# A minibinder at the surface of gastrotropin

The starting design is a 63-residue minibinder whose three helices lie against the strands, loops and helices of gastrotropin, an intestinal bile acid-binding protein.

Target sequence: MAFTGKYETESEKNYDEFMKRLGLSSDRIEKGRNFKVISEIQQDGQNFTWSQHYPGGHSISNNFTIGKETEMETVGNKKFKVTVKMEGGKVVVDSANYHHTVEIVDGKLVEVSTFGGVIYERVSKKVA

Starting design: MTFWERFQRLFDEFEDELVRENGENEENELAIAILLAFVPDNLYAIFYQEALEEEEEEEEEEQ

Binder helix 1 runs past target Val75, Lys78 and Leu22. Helix 2 meets a hydrophobic surface formed by target Phe80, Val93, Tyr98 and Phe115. Helix 3 makes polar contacts with target Tyr120 and Arg122, then salt bridges with target Arg28 and Lys31. All structures and binding outcomes here are computed, and none has been tested by experiment.

Each candidate is compared with the baseline, the best design so far.

## Helix 2 and the polar contacts of helix 3

The predicted affinity of p.Ala31Leu + p.Leu35Asp, set against the baseline, comes out behind. Binder position 35 leaves target Leu22, Tyr98 and Phe115 for Thr74 and Phe80, and position 31 moves from target Asn97 to the same region. A carboxylate probably suits the original hydrophobic site poorly, though the larger Leu31 may contribute.

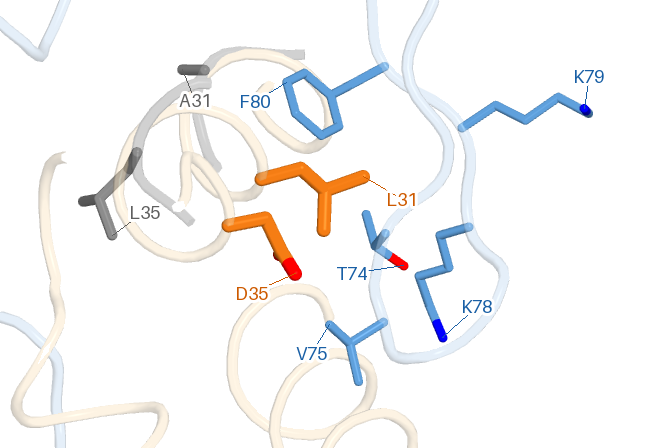
Close-up of p.Ala31Leu + p.Leu35Asp, with the old binder laid onto the new pose, old side chains gray, new ones orange, and target residues including Thr74, Lys78 and Phe80 blue. Each close-up shows one of several predicted models, with close polar atoms joined by dashes; the discussion ignores those that don't recur across predictions.

The pair p.Asn42Gln + p.Tyr44Phe makes predicted binding no different. The longer binder Gln42 trades a hydrogen bond to the target Gly32 backbone for one to Glu12, while binder Phe44 keeps target Tyr54 and exchanges Phe35 for His58. These look like even trades.

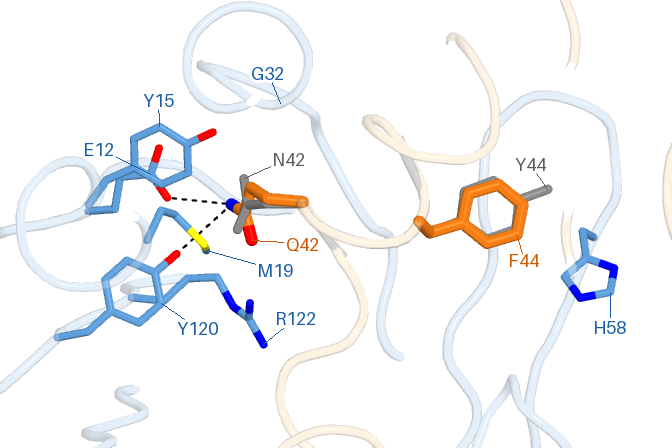
Close-up of p.Asn42Gln + p.Tyr44Phe with target Glu12, Gly32, His58 and Tyr120.

Engineered into the baseline, p.Gln8Arg + p.Asp41Lys preserves modelled binding. Binder Asp41 forms a salt bridge with target Arg122, whereas Lys41 finds target Glu111, so either charge has a partner here. Binder Arg8 replaces a glancing contact with a hydrogen bond to the target Val75 backbone.

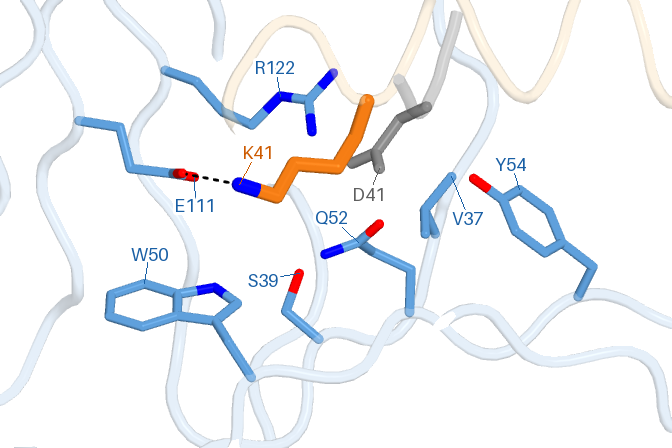
Close-up of p.Asp41Lys with target Gln52, Glu111 and Arg122.

The combination p.Phe14Ile + p.Ala31Lys + p.Tyr44Phe severely compromises predicted affinity. Binder position 14 leaves target Leu22 and Leu24 for Arg28, binder Lys31 stays on target Asn97, and binder Phe44 repacks around target Tyr54. Since Phe44 is tolerated in an earlier candidate, the lost ring at 14 or the new charge at 31 is the likelier cause.

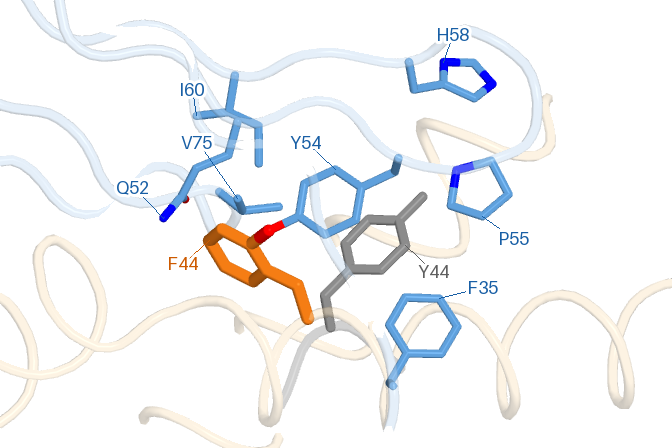
Close-up of p.Tyr44Phe with target Gln52, Tyr54, Ile60 and Val75.

For p.Asp12Asn + p.Leu30Glu + p.Ala45Gly, computed affinity stays level. Binder position 12 swaps its salt bridge with target Lys78 for a hydrogen bond to the Gly76 backbone. Binder positions 30 and 45 give up packing against target Phe80 and Phe35, respectively, at no evident net cost. The starting design remains the baseline.

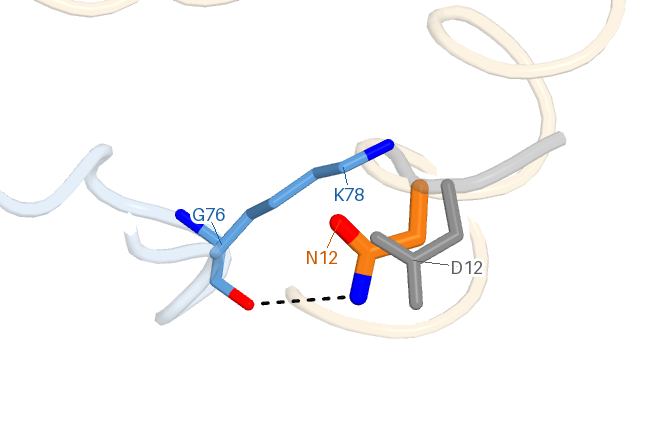
Close-up of p.Asp12Asn with target Gly76 and Lys78.

## The target's Phe80 and Tyr98 surface and its surroundings

The predicted affinity of p.Ala33Asp + p.Asn42His comes out ahead of the baseline. Binder Asp33 keeps target Phe80 and adds a salt bridge to Lys78, although binder Asp16 loses its own bridge to that lysine. Binder His42 retains asparagine's hydrogen bonds, adds one to target Glu12 and brings its ring against target Phe35. Either edit could explain the gain, and both are carried forward.

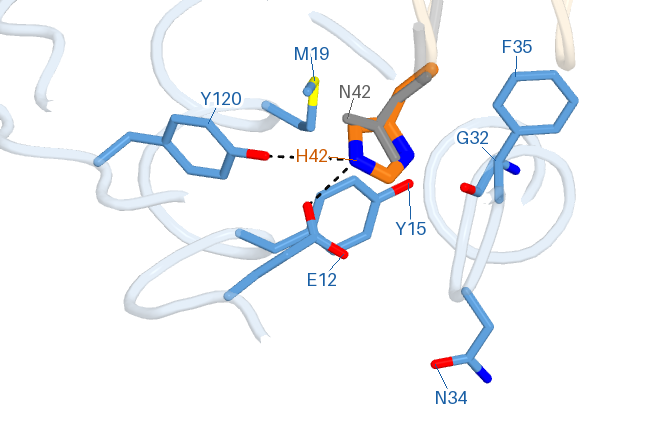
Close-up of p.Asn42His with target Glu12, Tyr15, Phe35 and Tyr120.

Together, p.Leu18Phe + p.Ile34Leu + p.Ala45Tyr make predicted binding stronger. Binder Phe18 keeps target Phe115 but loses Leu22. Binder Leu34 touches the same target residues as isoleucine does: Phe80, Val82, Val93 and Tyr98. Binder Tyr45 reaches target Lys31 as well as Phe35. A closer fit of nonpolar surfaces is plausible, but no single edit can take the credit. All three enter the baseline.

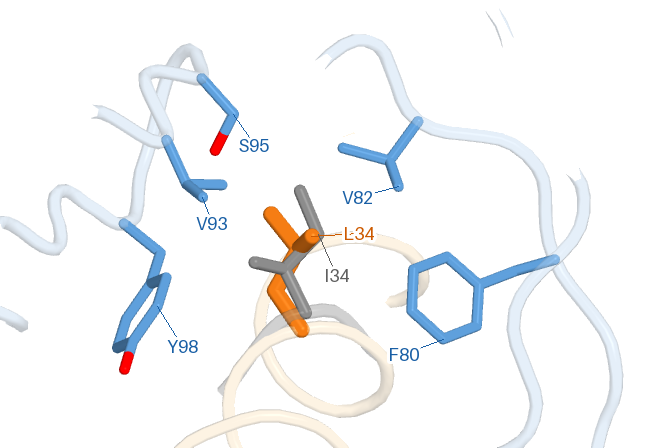
Close-up of p.Ile34Leu with target Phe80, Val82, Val93 and Tyr98.

Built into this baseline, p.Asp33Pro + p.Tyr44Phe + p.Glu50Asp greatly loosens modelled binding. Binder Pro33 loses target Thr74 and the Lys78 salt bridge, and without a backbone amide hydrogen it may distort helix 2. Binder Phe44 lacks tyrosine's hydrogen bond to target His58. The shorter binder Asp50 keeps its salt bridges to target Arg28 and Lys31 but loses the packing against them.

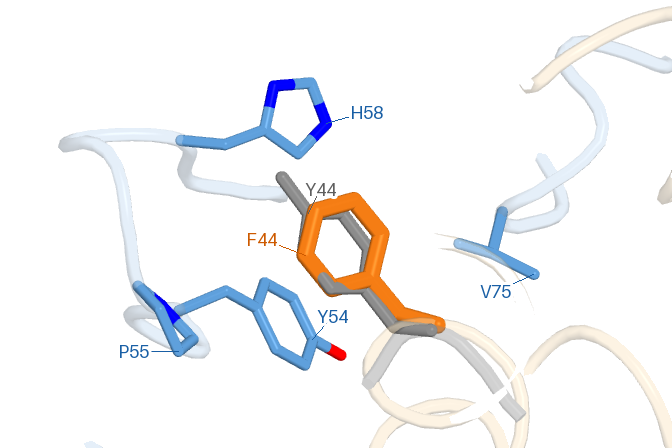
Close-up of p.Tyr44Phe with target Tyr54, His58 and Val75.

The pair p.Asn25Met + p.Leu35Arg badly compromises predicted affinity. Binder position 25 only grazes target Asn97 in either form. Binder position 35, however, leaves target Phe18, Leu22 and Tyr98 and ends up near the like charge of target Lys78 as the pose shifts. Taken with the aspartate result, this suggests that the hydrophobic site resists either charge.

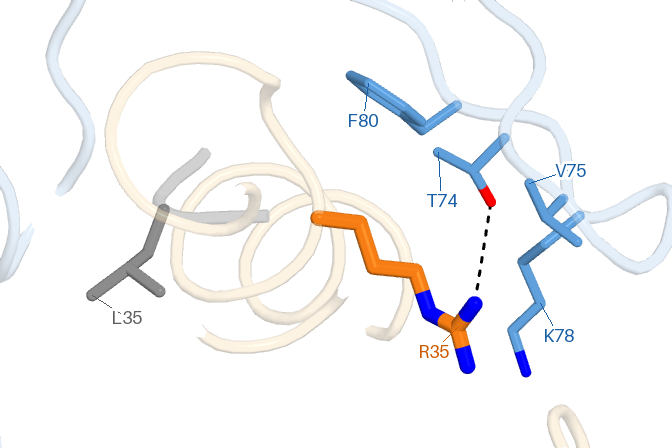
Close-up of p.Leu35Arg, with the old binder laid onto the new pose, beside target Thr74, Lys78 and Phe80.

For p.Glu21Leu + p.Leu35Ile, computed affinity rises. Binder Ile35 stays hydrophobic, keeping target Leu22 and Tyr98 while releasing target Phe18, and the binder's own Phe18 now reaches target Leu22. Binder position 21 has no lasting target contact before or after, so the contacts do not reveal its role. Both edits are kept.

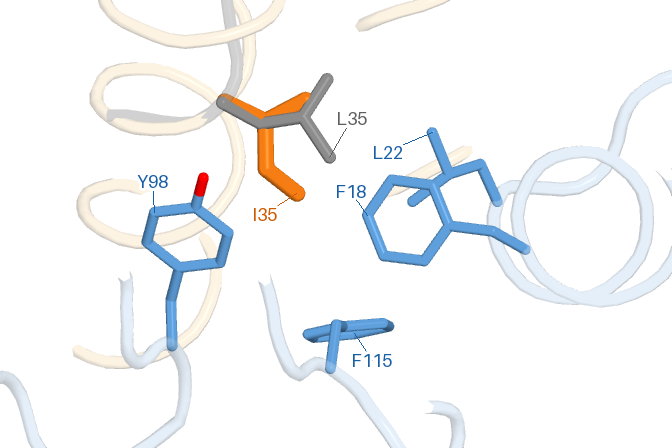
Close-up of p.Leu35Ile with target Phe18, Leu22, Tyr98 and Phe115.

## The junction of helices 2 and 3, and the target's Val75 loop

The predicted affinity of p.Ala37Ser + p.Asp41Leu comes out far behind the baseline. Binder Leu41 rests against target Val37 and Gln52 but cannot keep the salt bridge to Arg122. Because lysine is tolerated here earlier, the site may want a charged partner of either sign. Binder Ser37 still touches target Phe80, where its hydroxyl could also carry a cost.

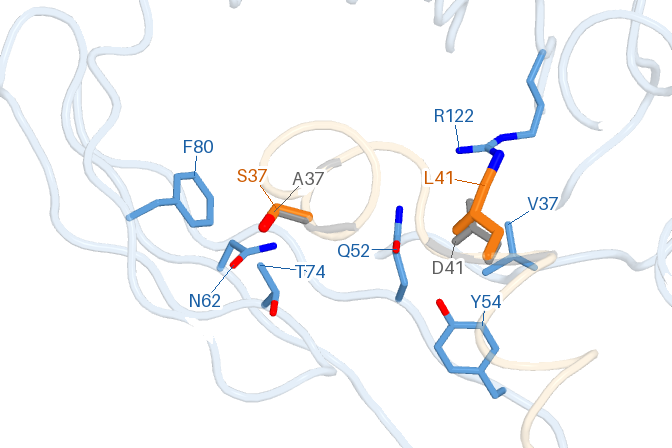
Close-up of p.Ala37Ser + p.Asp41Leu with target Val37, Gln52, Phe80 and Arg122.

The edits p.Glu15Phe + p.His42Gln make predicted binding much weaker. Binder Phe15 lies against target Lys78 without glutamate's salt bridge. Binder Gln42 keeps target Glu12, Tyr15 and Met19 and even adds a hydrogen bond to Tyr120. The lost charge pair or the lost histidine ring may outweigh that addition.

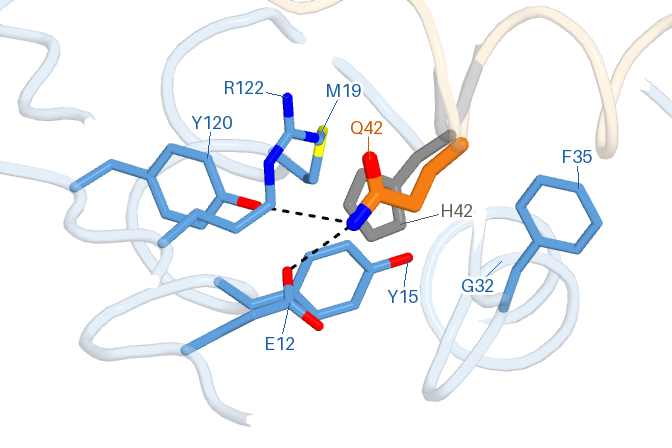
Close-up of p.His42Gln with target Glu12, Tyr15, Met19 and Tyr120.

Introduced into the baseline, p.Ala37Val + p.His42Gln loosens modelled binding. Binder Val37 reaches target Met72 and Thr74 as well as Phe80, and binder Gln42 again adds a hydrogen bond to target Tyr120. These added contacts do not explain the decline.

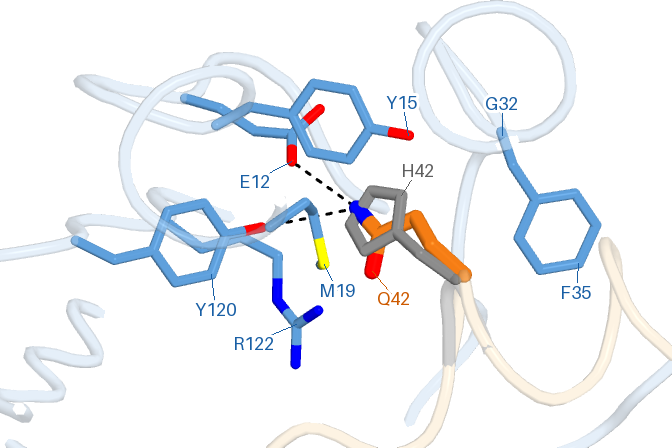
Close-up of p.His42Gln among target Glu12, Tyr15, Phe35 and Tyr120.

The set p.Ala37Val + p.His42Gln + p.Tyr45Gly compromises predicted affinity. Binder positions 37 and 42 behave much as in the previous candidate, while binder Gly45 only brushes target Phe35, where tyrosine packs. The decline is broadly similar with or without the tyrosine, suggesting that its ring is not decisive in this setting.

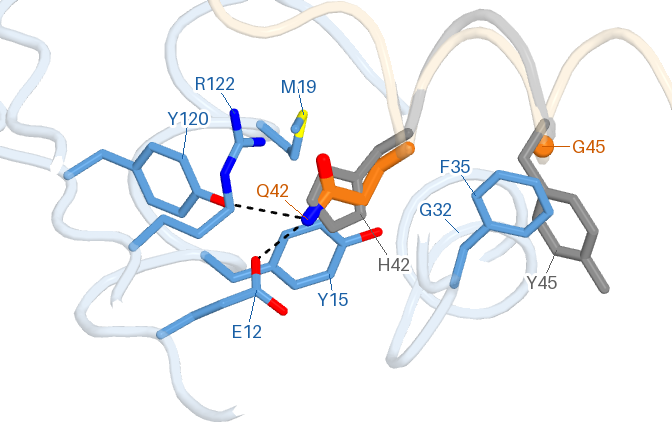
Close-up of p.His42Gln + p.Tyr45Gly with target Glu12, Gly32, Phe35 and Tyr120.

For p.Asp12Asn + p.Asn28Thr + p.His42Gln, computed affinity falls steeply. Binder Asn12 loses the salt bridge to target Lys78, and binder Thr28 loses the hydrogen bond to target Asn97. Binder Gln42 gains hydrogen bonds to target Tyr120 and Arg122 but leaves Met19, while binder Gln8 and Phe11 slip from target Gly76. Asn12 is tolerated earlier, so the cost may lie in the other edits or the combination.

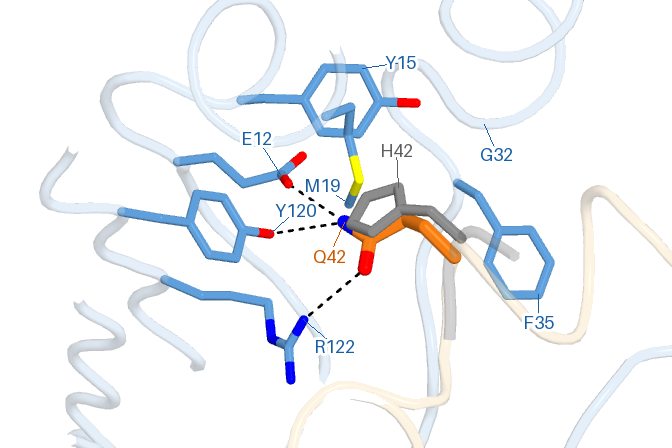
Close-up of p.His42Gln with target Glu12, Met19, Tyr120 and Arg122.

The predicted affinity of p.Phe11Ala + p.Leu36Val comes out far behind the baseline. Binder Ala11 keeps target Val75 but loses Gly76. Binder Val36 keeps target Thr74 but loses both the packing and the backbone hydrogen bond with Val75. The smaller side chains probably leave this target loop poorly supported, though their effects cannot be separated.

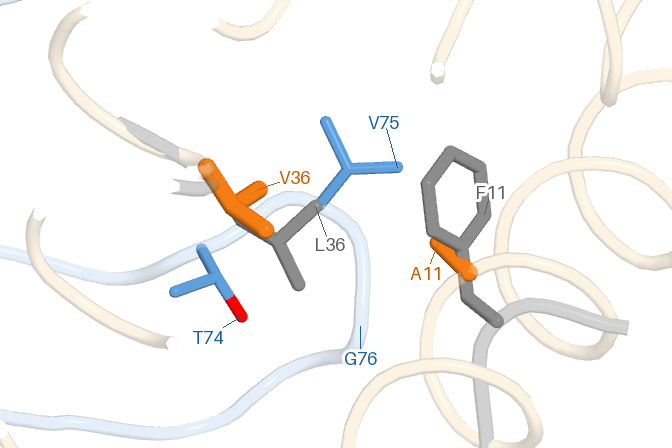
Close-up of p.Phe11Ala + p.Leu36Val with target Thr74, Val75 and Gly76.

## The whole interface

The best design carries p.Leu18Phe + p.Glu21Leu + p.Ala33Asp + p.Ile34Leu + p.Leu35Ile + p.Asn42His + p.Ala45Tyr. It is predicted to bind far better than the start, and its interface is modelled with confidence.

Final design: MTFWERFQRLFDEFEDEFVRLNGENEENELAIDLILAFVPDHLYYIFYQEALEEEEEEEEEEQ

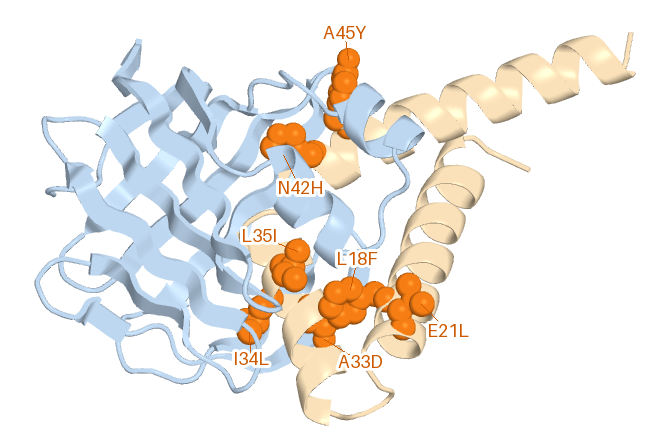
The final complex, with the target pale blue, the binder pale orange and the side chains that differ from the start as orange spheres.

The predictions favor a hydrophobic center, with binder Leu34 between target Phe80 and Tyr98, binder Ile35 on target Leu22 and Tyr98, and binder Phe18 on target Leu22 and Phe115. They also favor keeping binder Phe11 and Leu36 against the target's Val75 loop, binder Phe14 on target Leu22 and Leu24, and a small alanine at binder position 37.

Around that center, they favor binder His42 beside target Glu12, a charged residue at binder position 41, and acidic side chains near target Lys78. In the final model, binder Asp12 and Glu15 supply the salt bridges to that lysine, while binder Asp33 rests on target Thr74 and Phe80.

The predictions argue against a charge at binder position 35, proline at 33, leucine at 41, glutamine in place of His42, and smaller side chains at 11, 14 and 36. Because every candidate combines edits, each of these preferences remains an inference.